Interviewer: Which surface does this minibinder cover on its target, the ribonuclease P protein component from Flavobacteriales?

Designer: One binder strand pairs with an exposed target strand, beside a basic helix, while the binder's helices cover a neighbouring hydrophobic patch. All structures and outcomes here are computed, with no affinity measured.

Interviewer: The target's sequence is MRYTLKKKESLKSKNYFDAIFAHGSSAKEFPIRAIYIEFNQENFSNTRIPSFSQVAFSVPKKRFKRAVDRNRIKRQLREAYRLNKHLLATPHAVIFVYLAKDEFPTVKVTKAMISLLVRVNEK

The binder, our initial template, starts as QNEFLMPLLEVVPAIEKGSFDIDFYYEGGEDGEESSLQKILKEVSDYYKNNPELQKQFAEWLKSQ

In silico complex, binder last:
């Protein structure tokens, strides 16, 4: 039982790696990096395609030890995405990674997010 | 292609070890559509953990940064 479930997960993991390796991309607009793949049949030929984008916002604990600071940065990223997600014409999986050592003004985070969403969509 | 996989491997295993604080944003959908991104991250992490050659490739990539 556990033996069988482990084999299924391993096979599924390799299929995801193959898709991401063949079709995944990344882009950087400091202070944000986007790691992304479009949800479409070409990229995921053997899997069901989500009908909406799914995103994650990540902040390194090494550079921002206090949860209050990390939550503020994640909120900046989330709001910038929420207000500009219409720039994505098709569903994508996207991981946004905060790269700076310091907090940035909201206007700069938003400008970077808009630039990233445009670049992600044109791929 | 290492342009995207290696940056992803820097984030995904670190998330599991708690080195990154991560929030998932689920853009309105049916209950059965949640977690595709979470599934992708989990599968990448599991594949990495069980792939010594990939671990070696990632370690070399880190040295080149």

What does the binder mutant Phe4His+Lys39Arg do?

Designer: It is far less likely to bind, by the model, and has no reliable pose. In the first helix, Phe4 lay against target Ile20 and Phe21, while Lys39, in the second, only grazed target Tyr16. Polar histidine may suit that greasy patch poorly, but the mutations aren't separated.

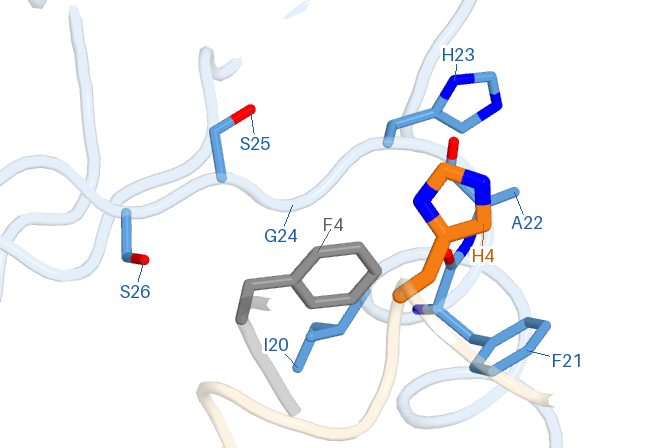
Phe4His overlaid on the template's pose near target Ile20 and Phe21, with the old side chain gray, the new one orange and target residues blue. Here and below, any dashes link polar atoms that lie close in one sampled model; some don't hold up in repeat predictions, and the text doesn't count them.

Interviewer: What about Ile40Met+Glu43Gln, in the second helix?

Designer: The predicted effect is positive, making this the template. Ile40 touched target Tyr16; the longer methionine also reaches target Ile20, Phe39, Phe44 and Ala93. Gln43 trades a hydrogen bond to the target backbone at Ser13 for bonds at Tyr16 and Phe17. Fuller packing, the neutral amide or both could be responsible.

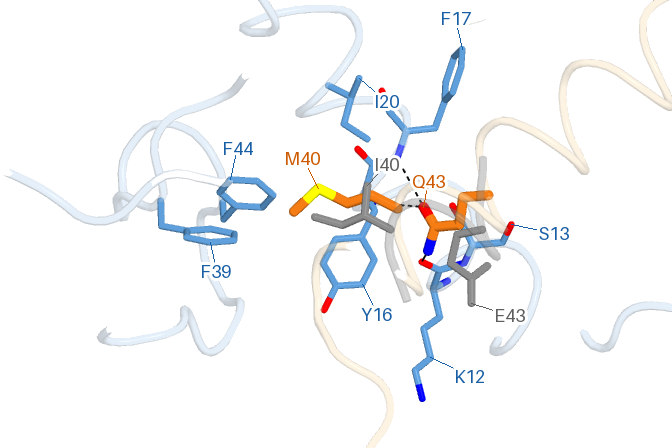
Glu43Gln and Ile40Met beside target Ser13, Tyr16, Phe17 and Ile20.

Interviewer: And Leu37Phe+Gln43Asn, along the same helix?

Designer: This mutant is less likely to bind, by the model. Phe37 keeps leucine's contacts with target Gln54, Val55 and Ile95 and adds others. However, Asn43 bonds to target Ser13 and loses the backbone bonds at Tyr16 and Phe17, perhaps because it is too short.

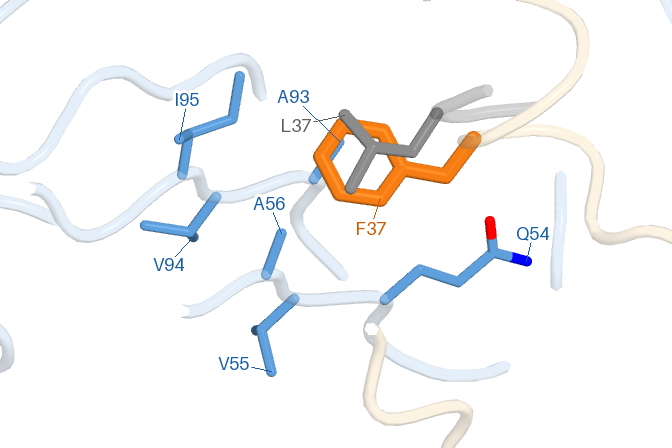
Leu37Phe among target Gln54, Val55, Ala56 and Ile95.

Interviewer: How does Phe20Met+Glu27Asp fare?

Designer: The predicted effect is positive, and both mutations carry forward. On the binder's strand, Met20 covers target Ser58, Val59 and Pro60 as phenylalanine did. In the following loop, Asp27 retains the salt bridge to target Lys85. These unchanged contacts don't explain the gain.

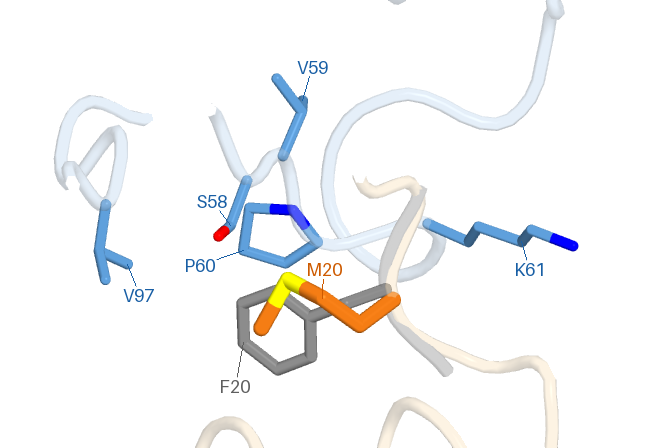
Phe20Met next to target Ser58, Val59 and Pro60.

Interviewer: What happens with Phe4Ala+Ile22Val+Tyr26Phe?

Designer: By the model, it is more likely to bind, so it becomes the template. Ala4 gives up target Phe21 but still touches Ile20, Gly24 and Ser25, and binder Asn2 now meets that phenylalanine. On the strand, Val22 loosens its contact with target Ala56, and Phe26 stays against target Gln54. Position 4 apparently doesn't need a ring.

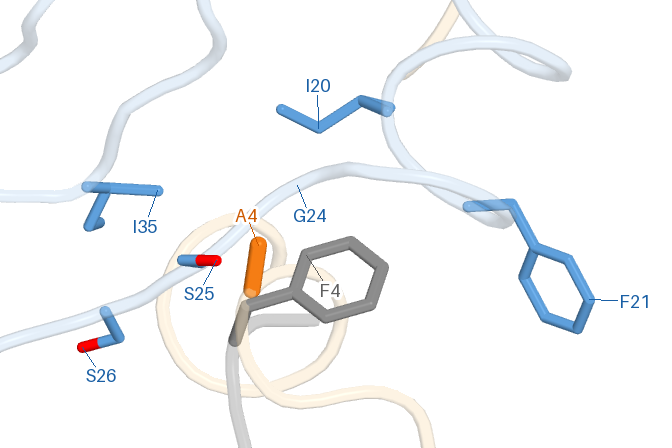
Phe4Ala near target Ile20, Phe21, Gly24 and Ser25.

Interviewer: Take Ala4Lys+Asp23Glu+Met40Gly+Tyr47Leu.

Designer: The predicted effect is strongly negative, with no dependable pose. Asp23 had formed salt bridges with target Lys74 and Arg78, Met40 had covered target Tyr16 and Ile20, and Tyr47 lay on target Lys14 and Phe17. Glycine removes a side chain and tends to destabilize helices, making it one suspect among the mutations.

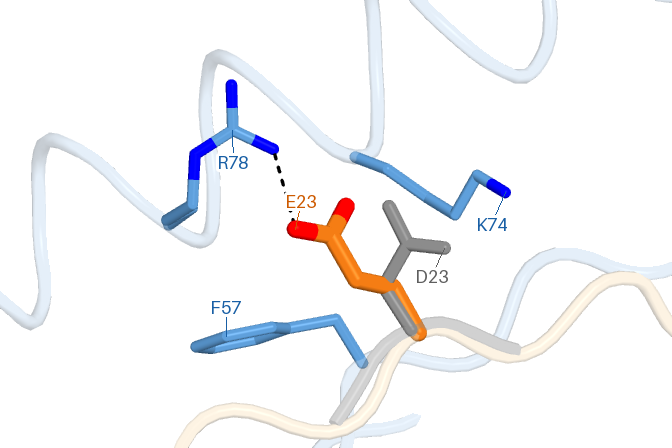
Asp23Glu with target Phe57, Lys74 and Arg78.

Interviewer: And Met20Tyr+Leu37Phe?

Designer: Binding becomes much less likely, by the model. Tyr20 adds a contact with target Val97, but Phe37 loses leucine's packing on target Ile95, and binder positions 36 and 37 both lose their backbone bonds to target Gln54. The added bulk may unseat the second helix.

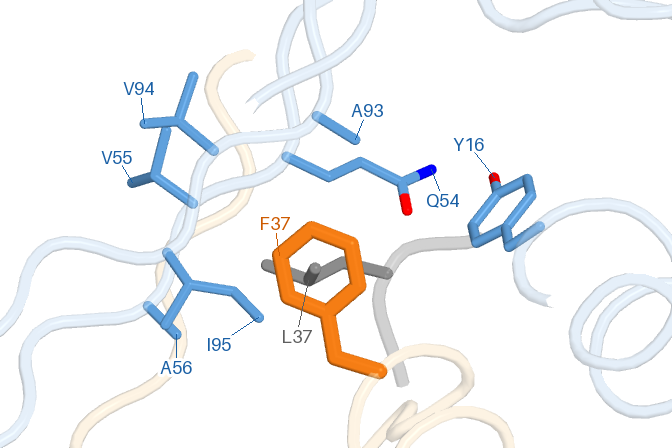
Leu37Phe beside target Gln54, Val55, Ala93 and Ile95.

Interviewer: What of Leu5Glu+Asp23Phe+Gln43His+Tyr47Asp?

Designer: It has a large negative predicted effect, and no trustworthy pose emerges. Acids replace residues that covered target Phe21 and Phe17, position 23 loses its charge, and the glutamine that bonded to the target backbone is gone. Any of these could hurt.

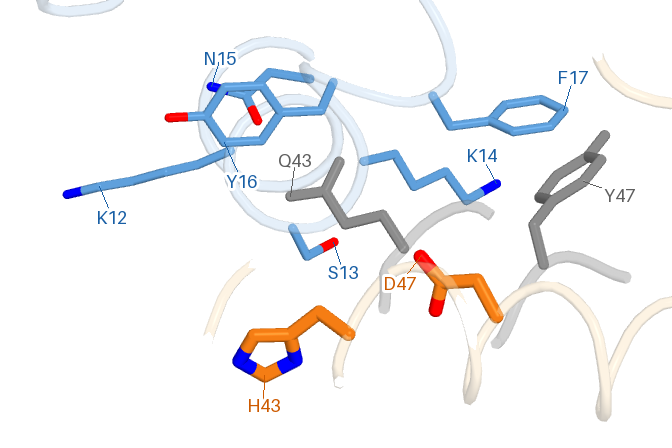
Gln43His and Tyr47Asp overlaid on the template's pose, by target residues Lys12 through Phe17.

Interviewer: How about Tyr25Gln+Val44Thr?

Designer: The model makes this one far less likely to bind. On the strand, Tyr25 spanned target Val55, Phe57, Arg78, Tyr81 and Arg82 and hydrogen-bonded to Lys85; glutamine keeps only the Val55 packing and backbone pairing. Thr44 merely brushes target Phe17, where valine packed. Both polar replacements plausibly leave nonpolar surface uncovered.

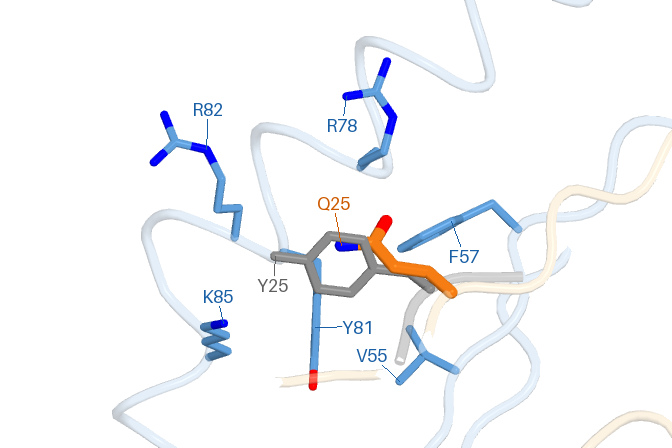
Tyr25Gln amid target Val55, Phe57, Arg78, Tyr81 and Lys85.

Interviewer: What does Glu3Gln+Ala4Trp+Gln43Tyr give?

Designer: A strongly negative predicted effect. Position 3 hardly touched the target anyway. Trp4 adds target Phe21 and Ser26 to alanine's contacts, though binder Asn2 loses its packing on the former. Tyr43 sheds glutamine's hydrogen bonds to target Asn15, Tyr16 and Phe17, a loss that extra aromatic contact may not repay.

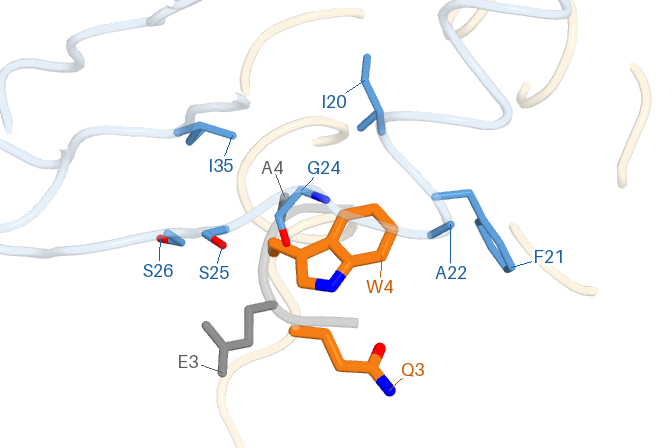
Ala4Trp and Glu3Gln near target Phe21, Gly24, Ser25 and Ser26.

Interviewer: And Ala4Lys+Leu37Phe+Val44Ala?

Designer: This mutant is much less likely to bind, by the model. Lys4 makes no lasting target contact, where alanine did, while Ala44 still reaches target Phe17. Phe37 keeps its bond to target Gln54, but neighbouring binder Ser36 loses target Tyr16 and Phe39. Leu37Phe has now appeared in several poorer mutants, though never alone.

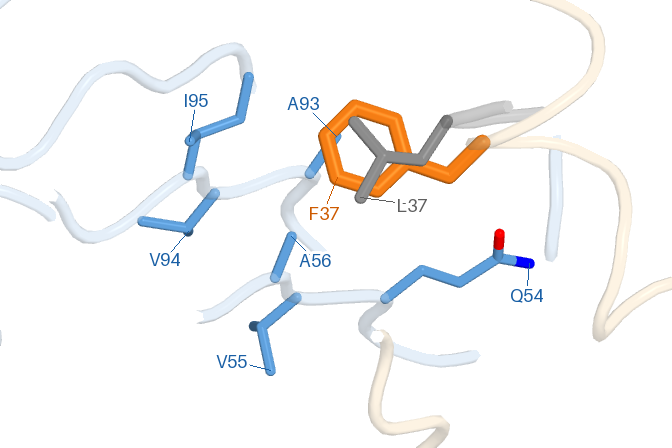
Leu37Phe against target Gln54, Val55, Val94 and Ile95.

Interviewer: Where does Glu30Leu+Met40Phe+Gln43Leu land?

Designer: Its predicted effect is negative, by a wide margin. Loop position 30 stays clear of the target, and Phe40 adds target Phe17 to methionine's contacts. Leucine's side chain cannot hydrogen-bond, so position 43 again loses its links to the target backbone, which I suspect matters.

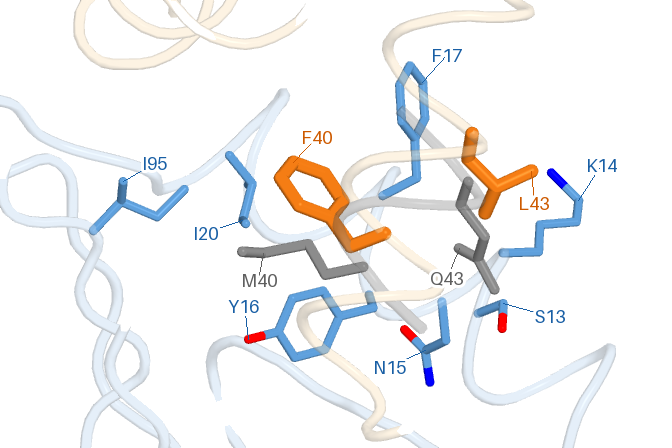
Gln43Leu and Met40Phe beside target Ser13, Tyr16, Phe17 and Ile20.

Interviewer: Consider Ser19Glu+Ser35Ala+Ser36Ala+Gln38Val.

Designer: It is more likely to bind, by the model, and takes over as template. Glu19 keeps the backbone bond to target Lys61, Ala36 keeps serine's packing on target Tyr16, Phe39 and Pro50, and positions 35 and 38 contribute little contact. Binder Asp27 gains hydrogen bonds to target Ser53 and Tyr81. Alanine may steady the helix, but the mutated residues' contacts offer no clear explanation.

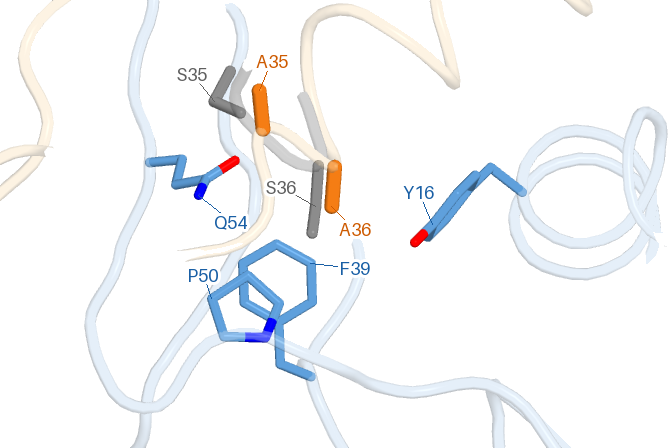
Ser36Ala and Ser35Ala near target Tyr16, Phe39, Pro50 and Gln54.

Interviewer: What about Gly28Tyr+Val44Tyr?

Designer: The predicted effect is large and negative. Tyr28 rests on target Phe52, which glycine only skimmed, and Tyr44 meets target Phe17 as valine did. Binder Gln43 loses its bond to the backbone of target Asn15. Crowding in the helix or a stiffer loop could be the cause.

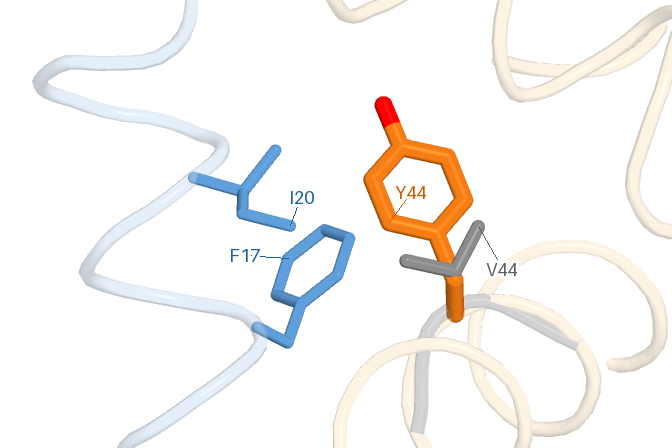
Val44Tyr by target Phe17 and Ile20.

Interviewer: And Asn2Ser+Asp23Glu?

Designer: By the model, binding is more likely, and this becomes the template. Near the binder's amino terminus, Ser2 keeps asparagine's bonds to the target backbone at Ile20 and Phe21 and adds one at Gly24, perhaps because it fits closer. Glu23 retains the salt bridge to target Arg78 but releases Lys74. So Asp23Glu, earlier part of a much poorer mutant, is tolerated in this company.

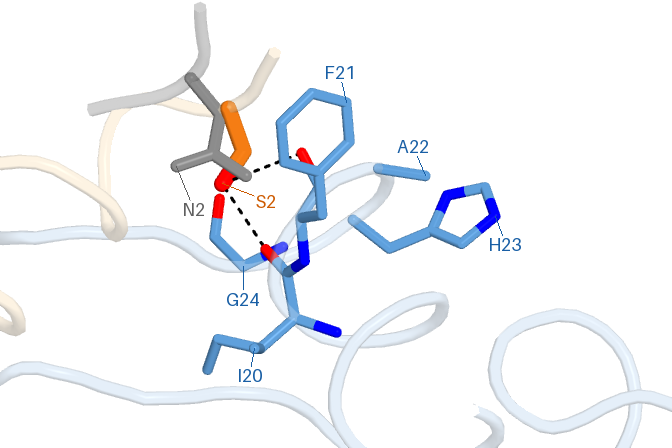
Asn2Ser alongside target Ile20, Phe21, His23 and Gly24.

Interviewer: How does Tyr25Phe+Glu33Lys compare?

Designer: The predicted effect is neutral, so the template stays. Phe25 preserves tyrosine's packing without the hydrogen bond to target Lys85. Lys33 gives up a loop salt bridge to target Arg48, and binder Asp27 swaps its bridge to target Lys85 for a bond to Tyr81. The ring at 25 seems to matter more than its hydroxyl.

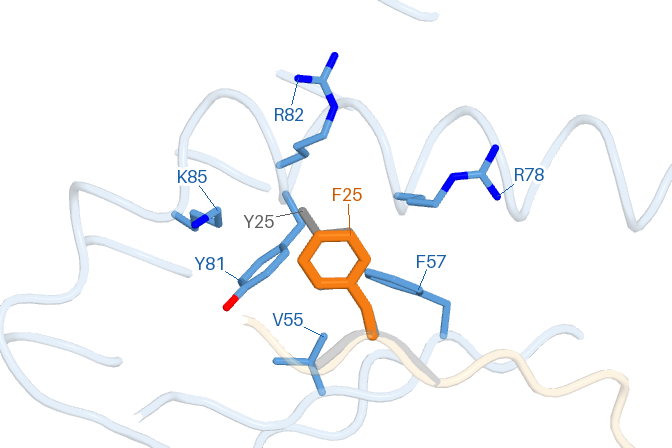
Tyr25Phe among target Phe57, Arg78, Tyr81, Arg82 and Lys85.

Interviewer: What happens with Asp21Gly+Glu23Phe+Ala35Val?

Designer: It is far less likely to bind, by the model, and the pose moves. Backbone pairing with target Phe57 and Val59 survives, but Asp21's salt bridges to target Arg70 and Lys74 disappear, as does Glu23's to Arg78. Position 35 had little contact to lose. Leaving that basic patch without partners is the likeliest reason.

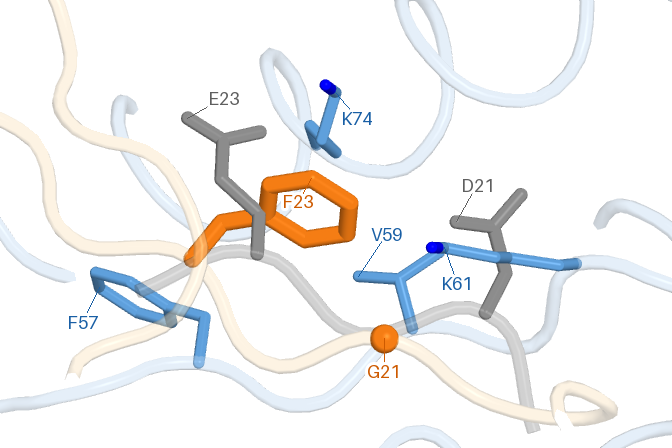
Asp21Gly and Glu23Phe near target Phe57, Val59 and Lys74, with the template overlaid on the new pose.

Interviewer: Which design comes out best overall?

Designer: The template that gained Asn2Ser+Asp23Glu. By the model, it has a confident interface and is far more likely to bind than the starting design.

Its sequence is QSEALMPLLEVVPAIEKGEMDVEFYFDGGEDGEEAALVKMLKQVSDYYKNNPELQKQFAEWLKSQ

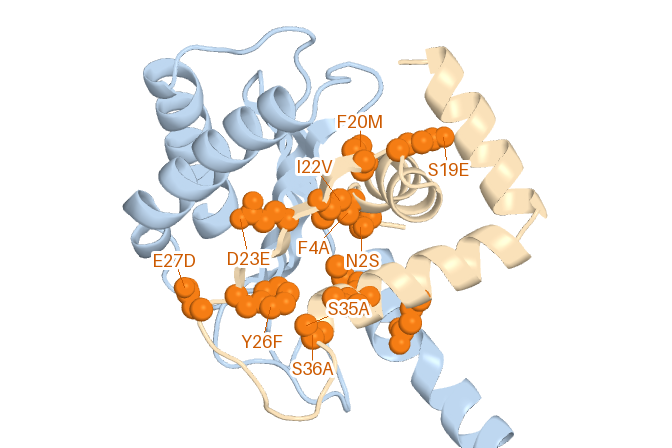
The final complex, with the target pale blue, the binder pale orange and side chains that differ from the start as orange spheres.

Interviewer: So what does this target want from a binder?

Designer: The predictions favor a strand paired with target Val55, Phe57 and Val59. It should carry acids at binder positions 21 and 23, facing target Arg70, Lys74 and Arg78, and an aromatic ring at 25, against target Tyr81 and its neighbours.

In the second helix, they favor Leu37 on target Val55 and Ile95, Met40 on target Tyr16 and Ile20, a compact nonpolar Val44 and an aromatic Tyr47 on target Phe17, and Gln43 to hydrogen-bond with the target backbone. Near the amino terminus, small residues at 2 and 4 do well, with Leu5 covering target Phe21.

They argue against removing the strand's acids, replacing Gln43, putting polar groups on the hydrophobic contacts, or forcing rings into 37 and 44. Since mutations always came in groups, each of these preferences remains an inference.